# Reading a nanobody interface with PyrR, edit by edit

The target is the bacterial bifunctional protein PyrR, known as a regulator of pyrimidine biosynthesis genes. The binder is a nanobody (VHH) of 113 residues.

Target sequence: MNDPLDASALLDQLTTGLTHWLTESHRPDPLMVGIHTGGAWVAEQLHTRLGFKEPLGRLDIAFYRDDFTRIGMHPLVRPSQLPFEIEGRHLVLVDDVLHTGRTIRAALNELFDYGRPASVALAVLIDRGGRELPIVADVIGTMLELPPEQHIKLSGPEPLALAYVKRGTGRENEH

Starting nanobody: QVQLQESGGGLVQAGGSLRLSCAASGNDDSSYLRGWYRQAPGKEREFVAAINKKGYTFYADSVKGRFTISRDNAKNTVYLQMNSLKPEDTAVYYCASGFFSYWGQGTQVTVSS

Co-folded model of the target and the binder:
């Protein structure tokens, strides 16, 4: 039986870890950007807890997803909501679960369309392994080693809850 | 800019308690997040606890359930109540403001066995 997942405890760990990381890396006044949808929910919690000065930014990465070309279309994707200029700024990019790295690659592509940040750090609630790209998180809530047939789903926005789910036919397309 | 003054350190027996205070003077929006770090001899400094302006708190795992951070906004002072102290808690405790912009001079806490 899998260990229970406590989203509140993992958020606490991520909050503490991010505070320490920002201290040691000397990145004052950072901006925060959450990846829709679960990443934005996690980011809202972190943003409130840490008391960031700027409003939270949010990314919708539909245009840059790997499976975009599978449907043979060029979607009309509106820009994400970034209520600040990112040029020369230090960003904290937030997602809920880091798996293959493909979501993070898409988010980075979109961010750099808006400008050239001085840095982008990655914080995730869970690193479940299974990387297909050379992507690493700078701060994690926890690391879990899951078999390929298992995934983790975050529900929310309030309360945030984590559950193990089995990968079923048609639930996730992975190539 | 902000100046930070710690007080309340000292020698205490294991199982005992101490309360640290950190008074801030000056104006700085970066003081929105206040916290405590500690450094034992020969070790890297480590995060202990933090509190934001609205009263949200978070702690390092090593001190959860034993330490409590609190804030008196009228006095611009942050407190660290340290209970059930262990020899491993022996360190210089530093008050910090913002995300690393301002630090106090530190106060020694020594926990004897």
């Amino acid at each position: 039986m899998n260990d229970p997942l406590d989203a509140s405890a993992l958020l606490d760990q991520l909050t503490t870890g991010l505070t320490h990381w920002l201290t040691e890396s000397h990145r004052p006044d950072p901006l925060m950007v959450g990846i829709h949808t679960g990443g934005a929910w996690v980011a809202e919690q972190l943003h409130t807890r840490l008391g960031f000065k700027e409003p939270l930014g949010r990314l919708d990465i539909a245009f840059y997803r790997d499976d975009f070309t599978r449907i043979g279309m060029h979607p009309l994707v509106r820009p994400s909501q970034l209520p600040f200029e990112i040029e020369g700024r230090h960003l904290v990019l937030v997602d809920d679960v880091l798996h293959t790295g493909r979501t993070i690659r898409a988010a980075l592509n979109e961010l750099f369309d808006y400008g050239r940040p001085a840095s982008v750090a990655l914080a995730v609630l869970i690193d479940r392994g299974g990387r297909e790209l050379p992507i690493v998180a700078d701060v994690i809530g926890t690391m879990l080693e899951l078999p390929p047939e298992q995934h983790i789903k975050l529900s929310g926005p309030e309360p945030l809850a984590l559950a193990y789910v089995k990968r079923g036919t048609g639930r996730e397309n992975e190539h | 800019q902000v100046q930070l003054q710690e007080s309340g350190g000292g020698l205490v027996q294991a199982g005992g308690s101490l309360r640290l205070s950190c008074a801030a003077s000056g104006n700085d929006d970066s003081s929105y997040l206040r916290g405590w770090y500690r450094q034992a001899p020969g070790k890297e400094r480590e995060f202990v606890a933090a509190i934001n302006k609205k009263g949200y708190t978070f702690y390092a795992d090593s001190v959860k359930g034993r330490f409590t951070i609190s804030r008196d906004n009228a006095k611009n002072t942050v407190y660290l109540q340290m209970n059930s102290l262990k020899p491993e808690d022996t360190a210089v405790y530093y008050c910090a403001s913002g995300f690393f912009s301002y630090w106090g001079q530190g106060t020694q806490v020594t926990v004897s066995s």

The site on PyrR takes in one helix running through D12 to E24, the end of another at T48 to L50, and nearby loops containing P28, D29 and G51 to K53. Residues are numbered sequentially along each chain, without an antibody numbering scheme. Every structure and outcome described here is computed, and none is measured.

In the starting model, the nanobody's framework residues Y37, R45, F47 and W103 meet the first helix. In CDR2, F58 lies across both helices and N52 hydrogen-bonds to the second, while F99 and F100 make the CDR3 contacts. Each round edits the best design so far and is compared with it.

## Round 1: F100Y

What does adding a hydroxyl to this CDR3 phenylalanine do?

Result: The variant comes out behind in the prediction. F100 rests on the target's T19 and T23, whereas the tyrosine version cannot be placed on PyrR with confidence. A hydroxyl lengthens the ring and needs a hydrogen-bond partner, and this spot may offer neither the room nor the partner.

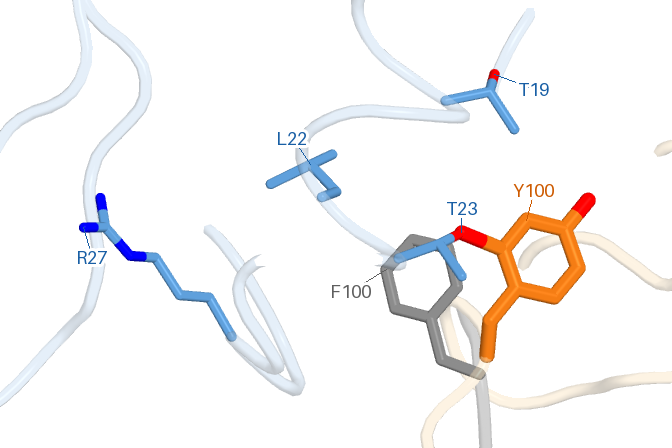
F100Y near target T19, L22, T23 and R27, with the old side chain gray, the new one orange and target residues blue. Dashes in these pictures mark polar contacts in a single prediction; the discussion ignores those that don't recur across predictions.

## Round 2: Y56V

What if a CDR2 tyrosine becomes a small, branched valine?

Result: Predicted binding is much weaker. Y56 has no consistent contact with the target at this stage, yet valine leaves the complex without a reliable pose. The contacts do not explain this, though the ring may support the loop or touch PyrR intermittently.

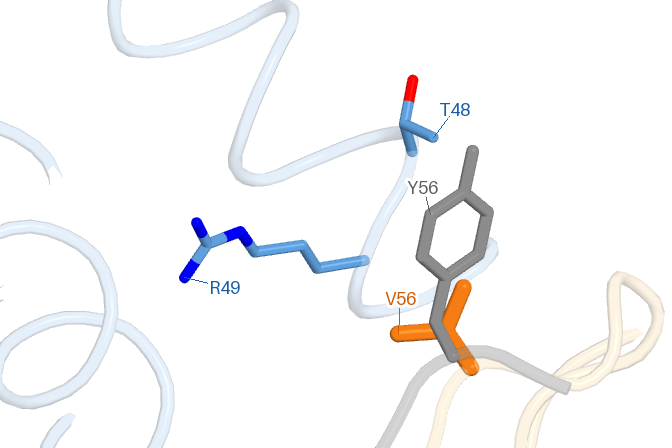
Y56V shown with target T48 and R49.

## Round 3: N52P

How does the design respond to proline in place of this CDR2 asparagine?

Result: The edit is predicted to be severely damaging. N52 hydrogen-bonds to the backbone of target T48 and R49, and with proline no dependable binding mode emerges. Backbone carbonyls at the end of a helix are often free to accept hydrogen bonds. Proline has no donor to offer them, and its rigid ring may also distort CDR2.

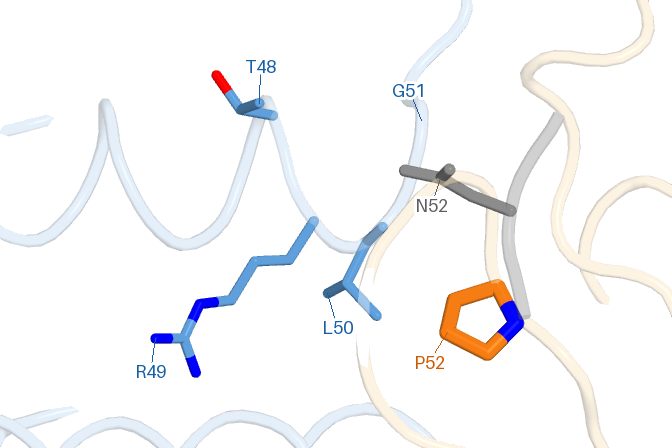
N52P beside target T48, R49, L50 and G51.

## Round 4: S30T

Does an extra methyl group matter at this CDR1 serine?

Result: The edit is predicted to be tolerated, with little change either way. S30 has no lasting target contact, while T30 leans against the target's K53. Touching a flexible, charged side chain with a small neutral one apparently adds little. The starting design remains the best so far.

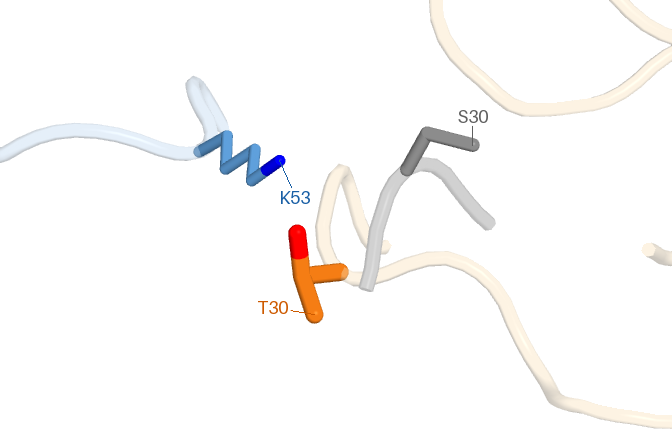
S30T near target K53, with the old binder laid onto the new pose.

## Round 5: Y56K

What happens when the CDR2 tyrosine becomes a long, positively charged lysine?

Result: This variant falls far behind in the prediction. Again, replacing a residue with no stable target contact leaves the pose uncertain. Lysine could be repelled by the nearby target R49, but neutral valine also fares badly, so loss of the tyrosine itself is the simpler inference.

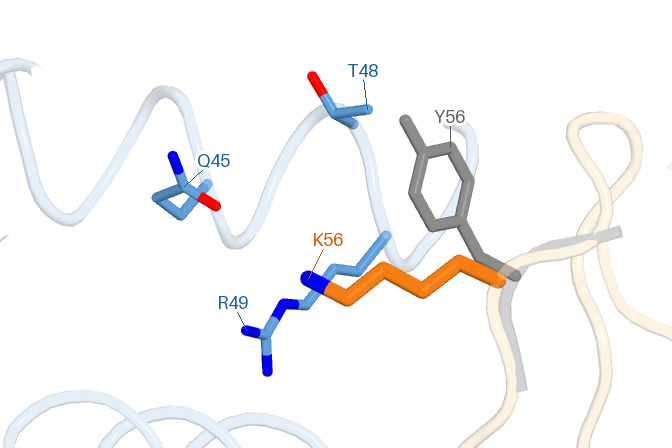
Y56K with target Q45, T48 and R49, the variant laid onto the earlier design's pose.

## Round 6: S101Q

What comes of lengthening a polar side chain in CDR3?

Result: S101Q comes out ahead in the prediction. Serine only grazes the target's P28, while glutamine settles against it. Its methylene groups can plausibly cover the proline ring while its amide stays in contact with water. The edit is carried forward.

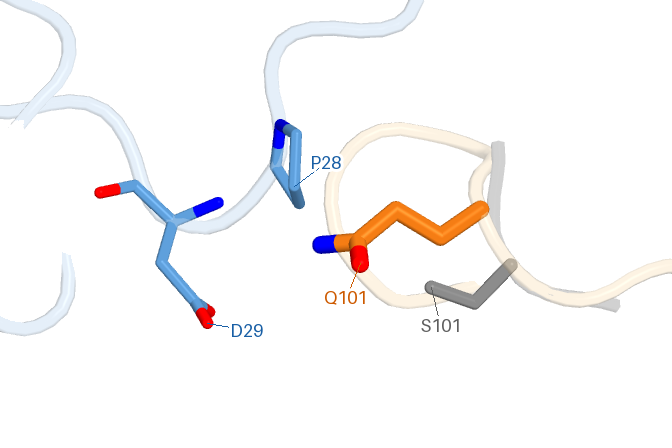
S101Q next to target P28 and D29.

## Round 7: F100H

How does histidine compare with phenylalanine at this CDR3 position?

Result: Predicted binding is far weaker. The packing of F100 on target T19 and T23 gives way to an unresolved pose. Histidine is aromatic but smaller and more polar, which suggests that a flat ring alone is insufficient against the methyl groups of these threonines.

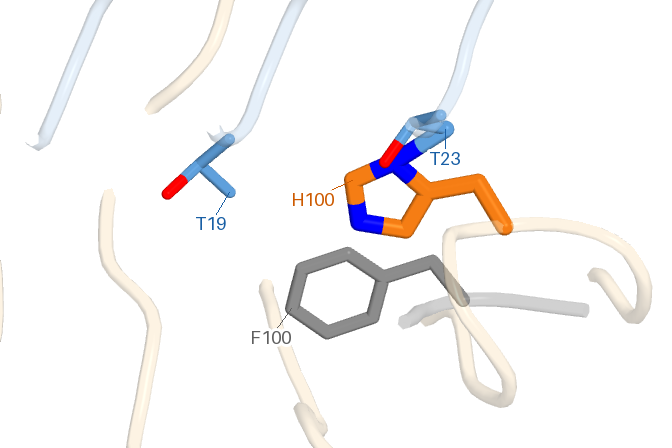
F100H with target T19 and T23.

## Round 8: F99I

What if the neighboring CDR3 phenylalanine becomes isoleucine?

Result: The edit is predicted to be advantageous. F99 touches target L22, P30, L50 and F52, and I99 keeps these contacts except for P30. Elsewhere, the binder's Y56 gains a hydrogen bond to target D12. A more compact hydrophobic side chain may fit this nonpolar patch better and let CDR2 settle closer. The best design so far is now F99I/S101Q.

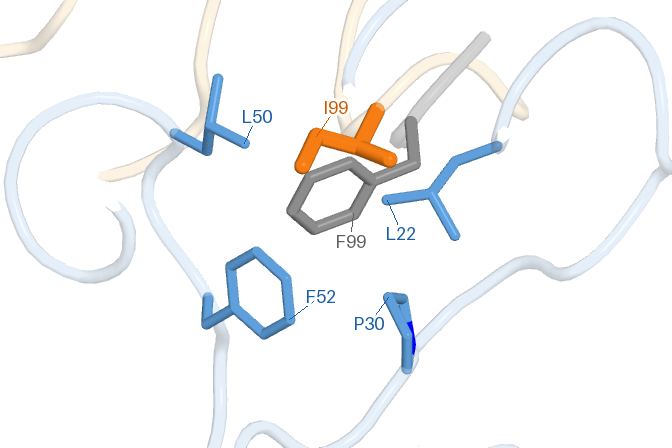
F99I among target L22, P30, L50 and F52.

## Round 9: F100L

What does an aliphatic leucine do in place of the ring at position 100?

Result: The variant comes out well behind in the prediction. L100 keeps target T23 but trades T19 for P28. The binder's I99 shifts from target L50 to P30, F47 picks up target H20, and R45 loses its salt bridge to target E24. Leucine is hydrophobic, but it seems unable to span the helix as the ring does, and the new contacts do not make up for the lost ones.

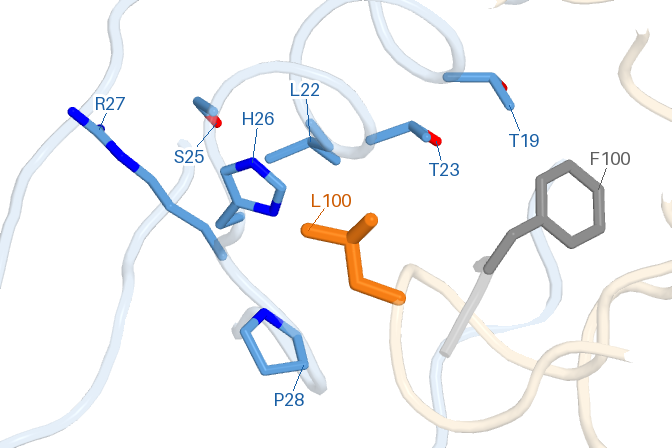
F100L with target T19, L22, T23 and the S25 to P28 stretch.

## Round 10: F100T

How does the smaller, partly polar threonine fare in the same place?

Result: Predicted binding is weaker. T100 reaches target T23 but not T19. As with leucine, binder I99 gains target P30 and the salt bridge from binder R45 to target E24 disappears. Incomplete coverage of the helix is a likely cause, although the contacts do not show why threonine costs less than leucine.

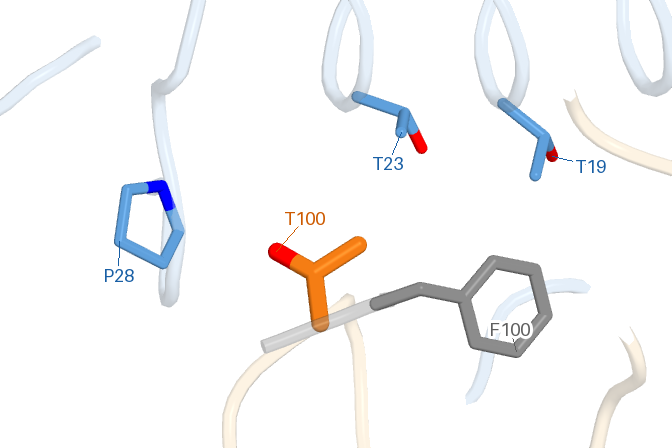
F100T near target T19, T23 and P28.

## Round 11: S30D

What follows from placing a negative charge at this CDR1 serine?

Result: S30D comes out far ahead in the prediction. Where serine has no regular partner, D30 forms a salt bridge with target K53. The binder's Y32 leaves K53, lies against target L50 and G51, and hydrogen-bonds to the backbone of T48. Binder Y37 gives up its hydrogen bond to target T23.

Threonine also reaches K53 and changes little, so the charge probably matters, along with the repositioning of Y32. The best design so far becomes S30D/F99I/S101Q.

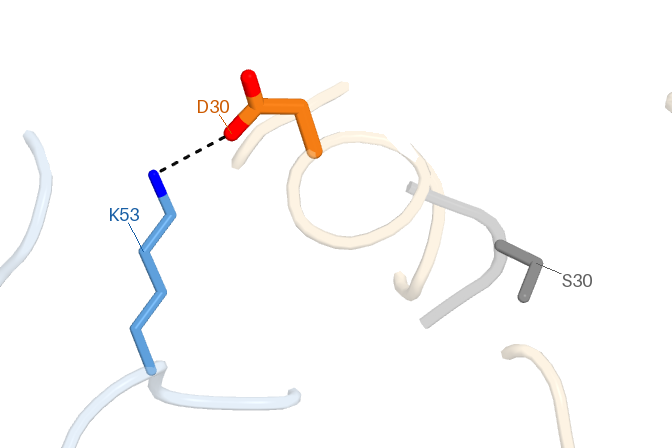
S30D and target K53, with the old binder laid onto the new pose.

## Round 12: F100L

What does leucine at position 100 do now that the binder carries D30?

Result: Once more the edit is predicted to be strongly damaging. F100 lies on target T19 and T23, but this time the leucine variant has no trustworthy pose at all. The new CDR1 contacts apparently cannot stand in for the CDR3 ring.

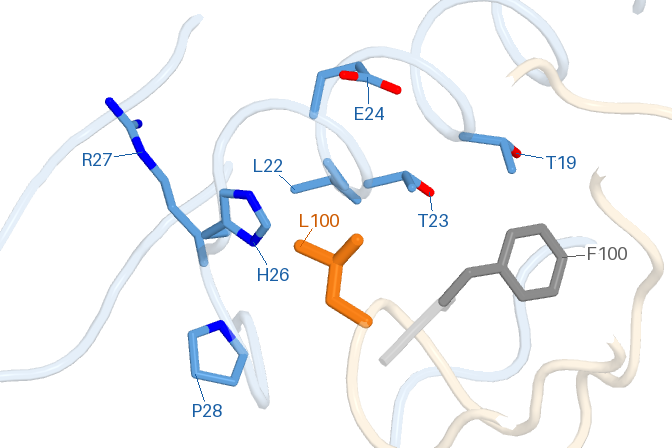
F100L with target T19, L22, T23, E24 and H26 to P28.

## Round 13: Y32V

What if this CDR1 tyrosine is shortened to valine?

Result: Predicted binding drops sharply. Y32 covers target L50 and G51 and hydrogen-bonds to the T48 backbone, whereas V32 merely brushes G51. Glycine leaves the backbone exposed, making a good seat for a flat ring. Valine lacks both the reach and the hydroxyl, and this edit cannot tell us which matters more.

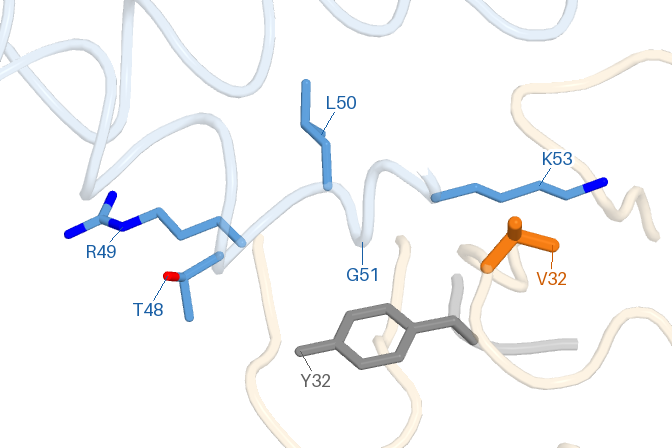
Y32V beside target T48 to G51 and K53.

## Round 14: I99E

How does the design take a glutamate at position 99 of CDR3?

Result: The variant lands far behind in the prediction. I99 nestles among target L22, L50 and F52, and with glutamate the model finds no convincing placement. Burying a carboxylate there would strip away its water without supplying a charged partner. That fits the earlier finding that the nonpolar phenylalanine and isoleucine are both accommodated.

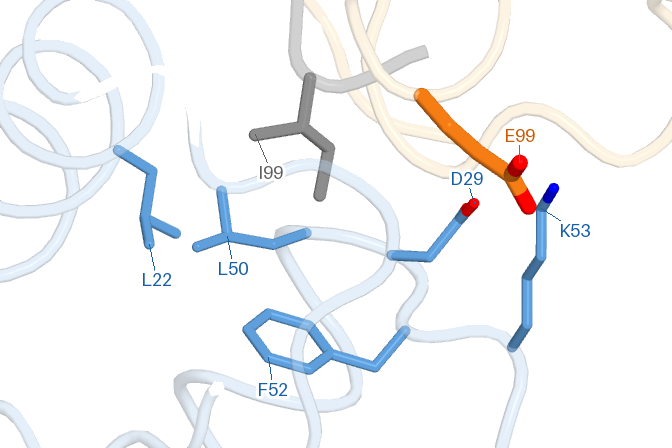
I99E with target L22, D29, L50, F52 and K53, the variant laid onto the earlier design's pose.

## Round 15: D29H

What happens when the binder's D29, in CDR1, becomes histidine?

Result: The prediction shows much weaker binding. Binder D29 only skims target K53, and H29 holds no contact. The larger losses are next door: D30 loses its salt bridge to K53, and Y32 loses its hold on target T48 and L50. The aspartate may shape CDR1 or add negative charge near the lysine, supporting contacts that other residues make.

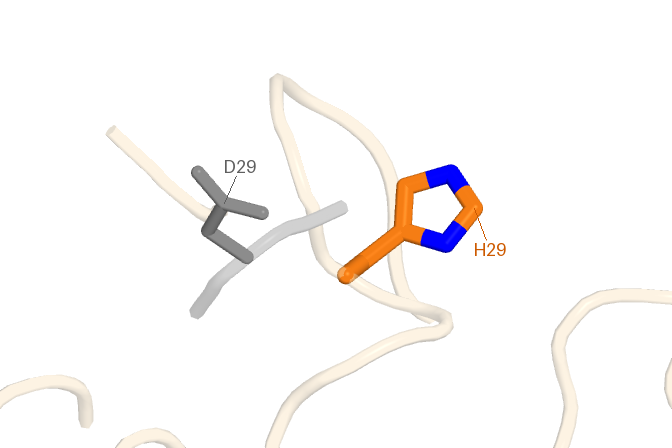
D29H with the old binder laid onto the new pose and no target residue close enough to be drawn.

## Round 16: Q101F

What does an aromatic ring do in place of the CDR3 glutamine?

Result: This edit is predicted to do substantial damage. Both Q101 and F101 lie against target P28, so the contacts do not account for the difference. A rigid hydrophobic ring may suit this loop, with the target's D29 close by, less well than a flexible polar chain.

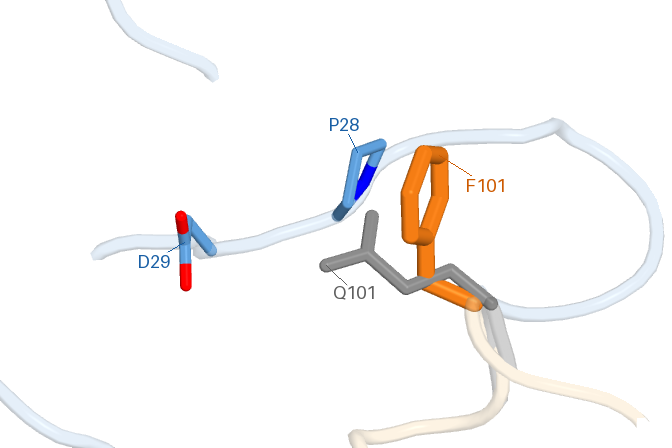
Q101F next to target P28 and D29.

## Round 17: F100H

How does histidine at position 100 fare in the design carrying S30D/F99I/S101Q?

Result: It comes out far behind in the prediction, as before. Removing the phenylalanine from target T19 and T23 again leaves the pose in doubt. The same outcome in two backgrounds supports the inference that this surface prefers a nonpolar ring.

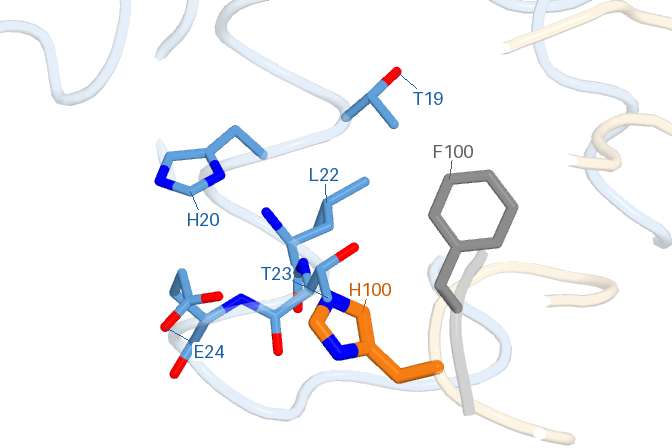
F100H with target T19, H20 and L22 to E24, the variant laid onto the earlier design's pose.

## Round 18: F100R

What about a long, positively charged arginine at position 100?

Result: Predicted binding is greatly weakened. Arginine might be imagined reaching the target's E24, but no credible complex appears to replace the packing on T19 and T23. A flexible, charged chain is probably a poor cover for these threonines.

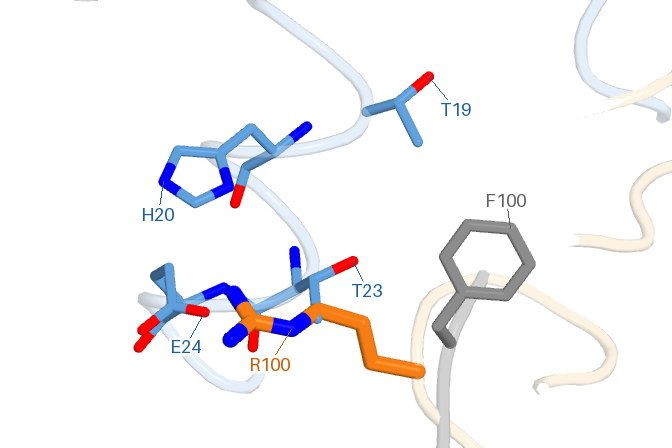
F100R with target T19, H20, T23 and E24, the variant laid onto the earlier design's pose.

## The resulting design: S30D/F99I/S101Q

The best design overall carries the edits from rounds 6, 8 and 11. It comes out far ahead of the start in the prediction, and its interface is modelled with confidence.

Final nanobody: QVQLQESGGGLVQAGGSLRLSCAASGNDDDSYLRGWYRQAPGKEREFVAAINKKGYTFYADSVKGRFTISRDNAKNTVYLQMNSLKPEDTAVYYCASGIFQYWGQGTQVTVSS

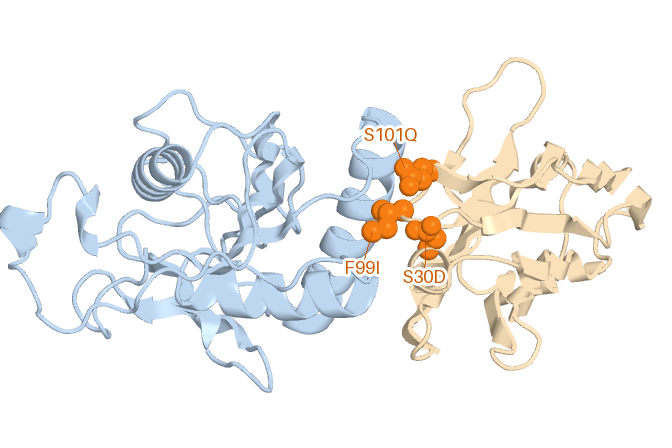
The whole final complex, with the target pale blue, the binder pale orange and the side chains that differ from the start as orange spheres.

## What PyrR wants from a binder

The predictions favor nonpolar coverage at the center of this site. Binder F100 spans target T19 and T23, and every replacement tried, whether tyrosine, histidine, leucine, threonine or arginine, falls behind. Position 99 needs a hydrophobic side chain against target L22, L50 and F52, with isoleucine preferred to phenylalanine. At 101, glutamine suits target P28 better than serine or phenylalanine does.

Around the end of the second helix, the predictions favor specific polar partners. Binder D30 pairs with target K53, apparently supported by the binder's D29. Y32 and N52 hydrogen-bond to the target backbone at T48 and R49 respectively. In the final model, Y56 hydrogen-bonds to target D12 and R49 and rests on T15 and R49, which may explain its earlier sensitivity. Binder L33, Y37, F47, F58 and W103 complete the modelled interface, but they are never edited, so their preferences are untested.

The predictions argue against charge at 99 or 100, proline at 52, and giving up the tyrosines at 32 and 56. They also counsel care with residues that hardly touch the target, since a position such as binder D29 may hold its neighbors in place.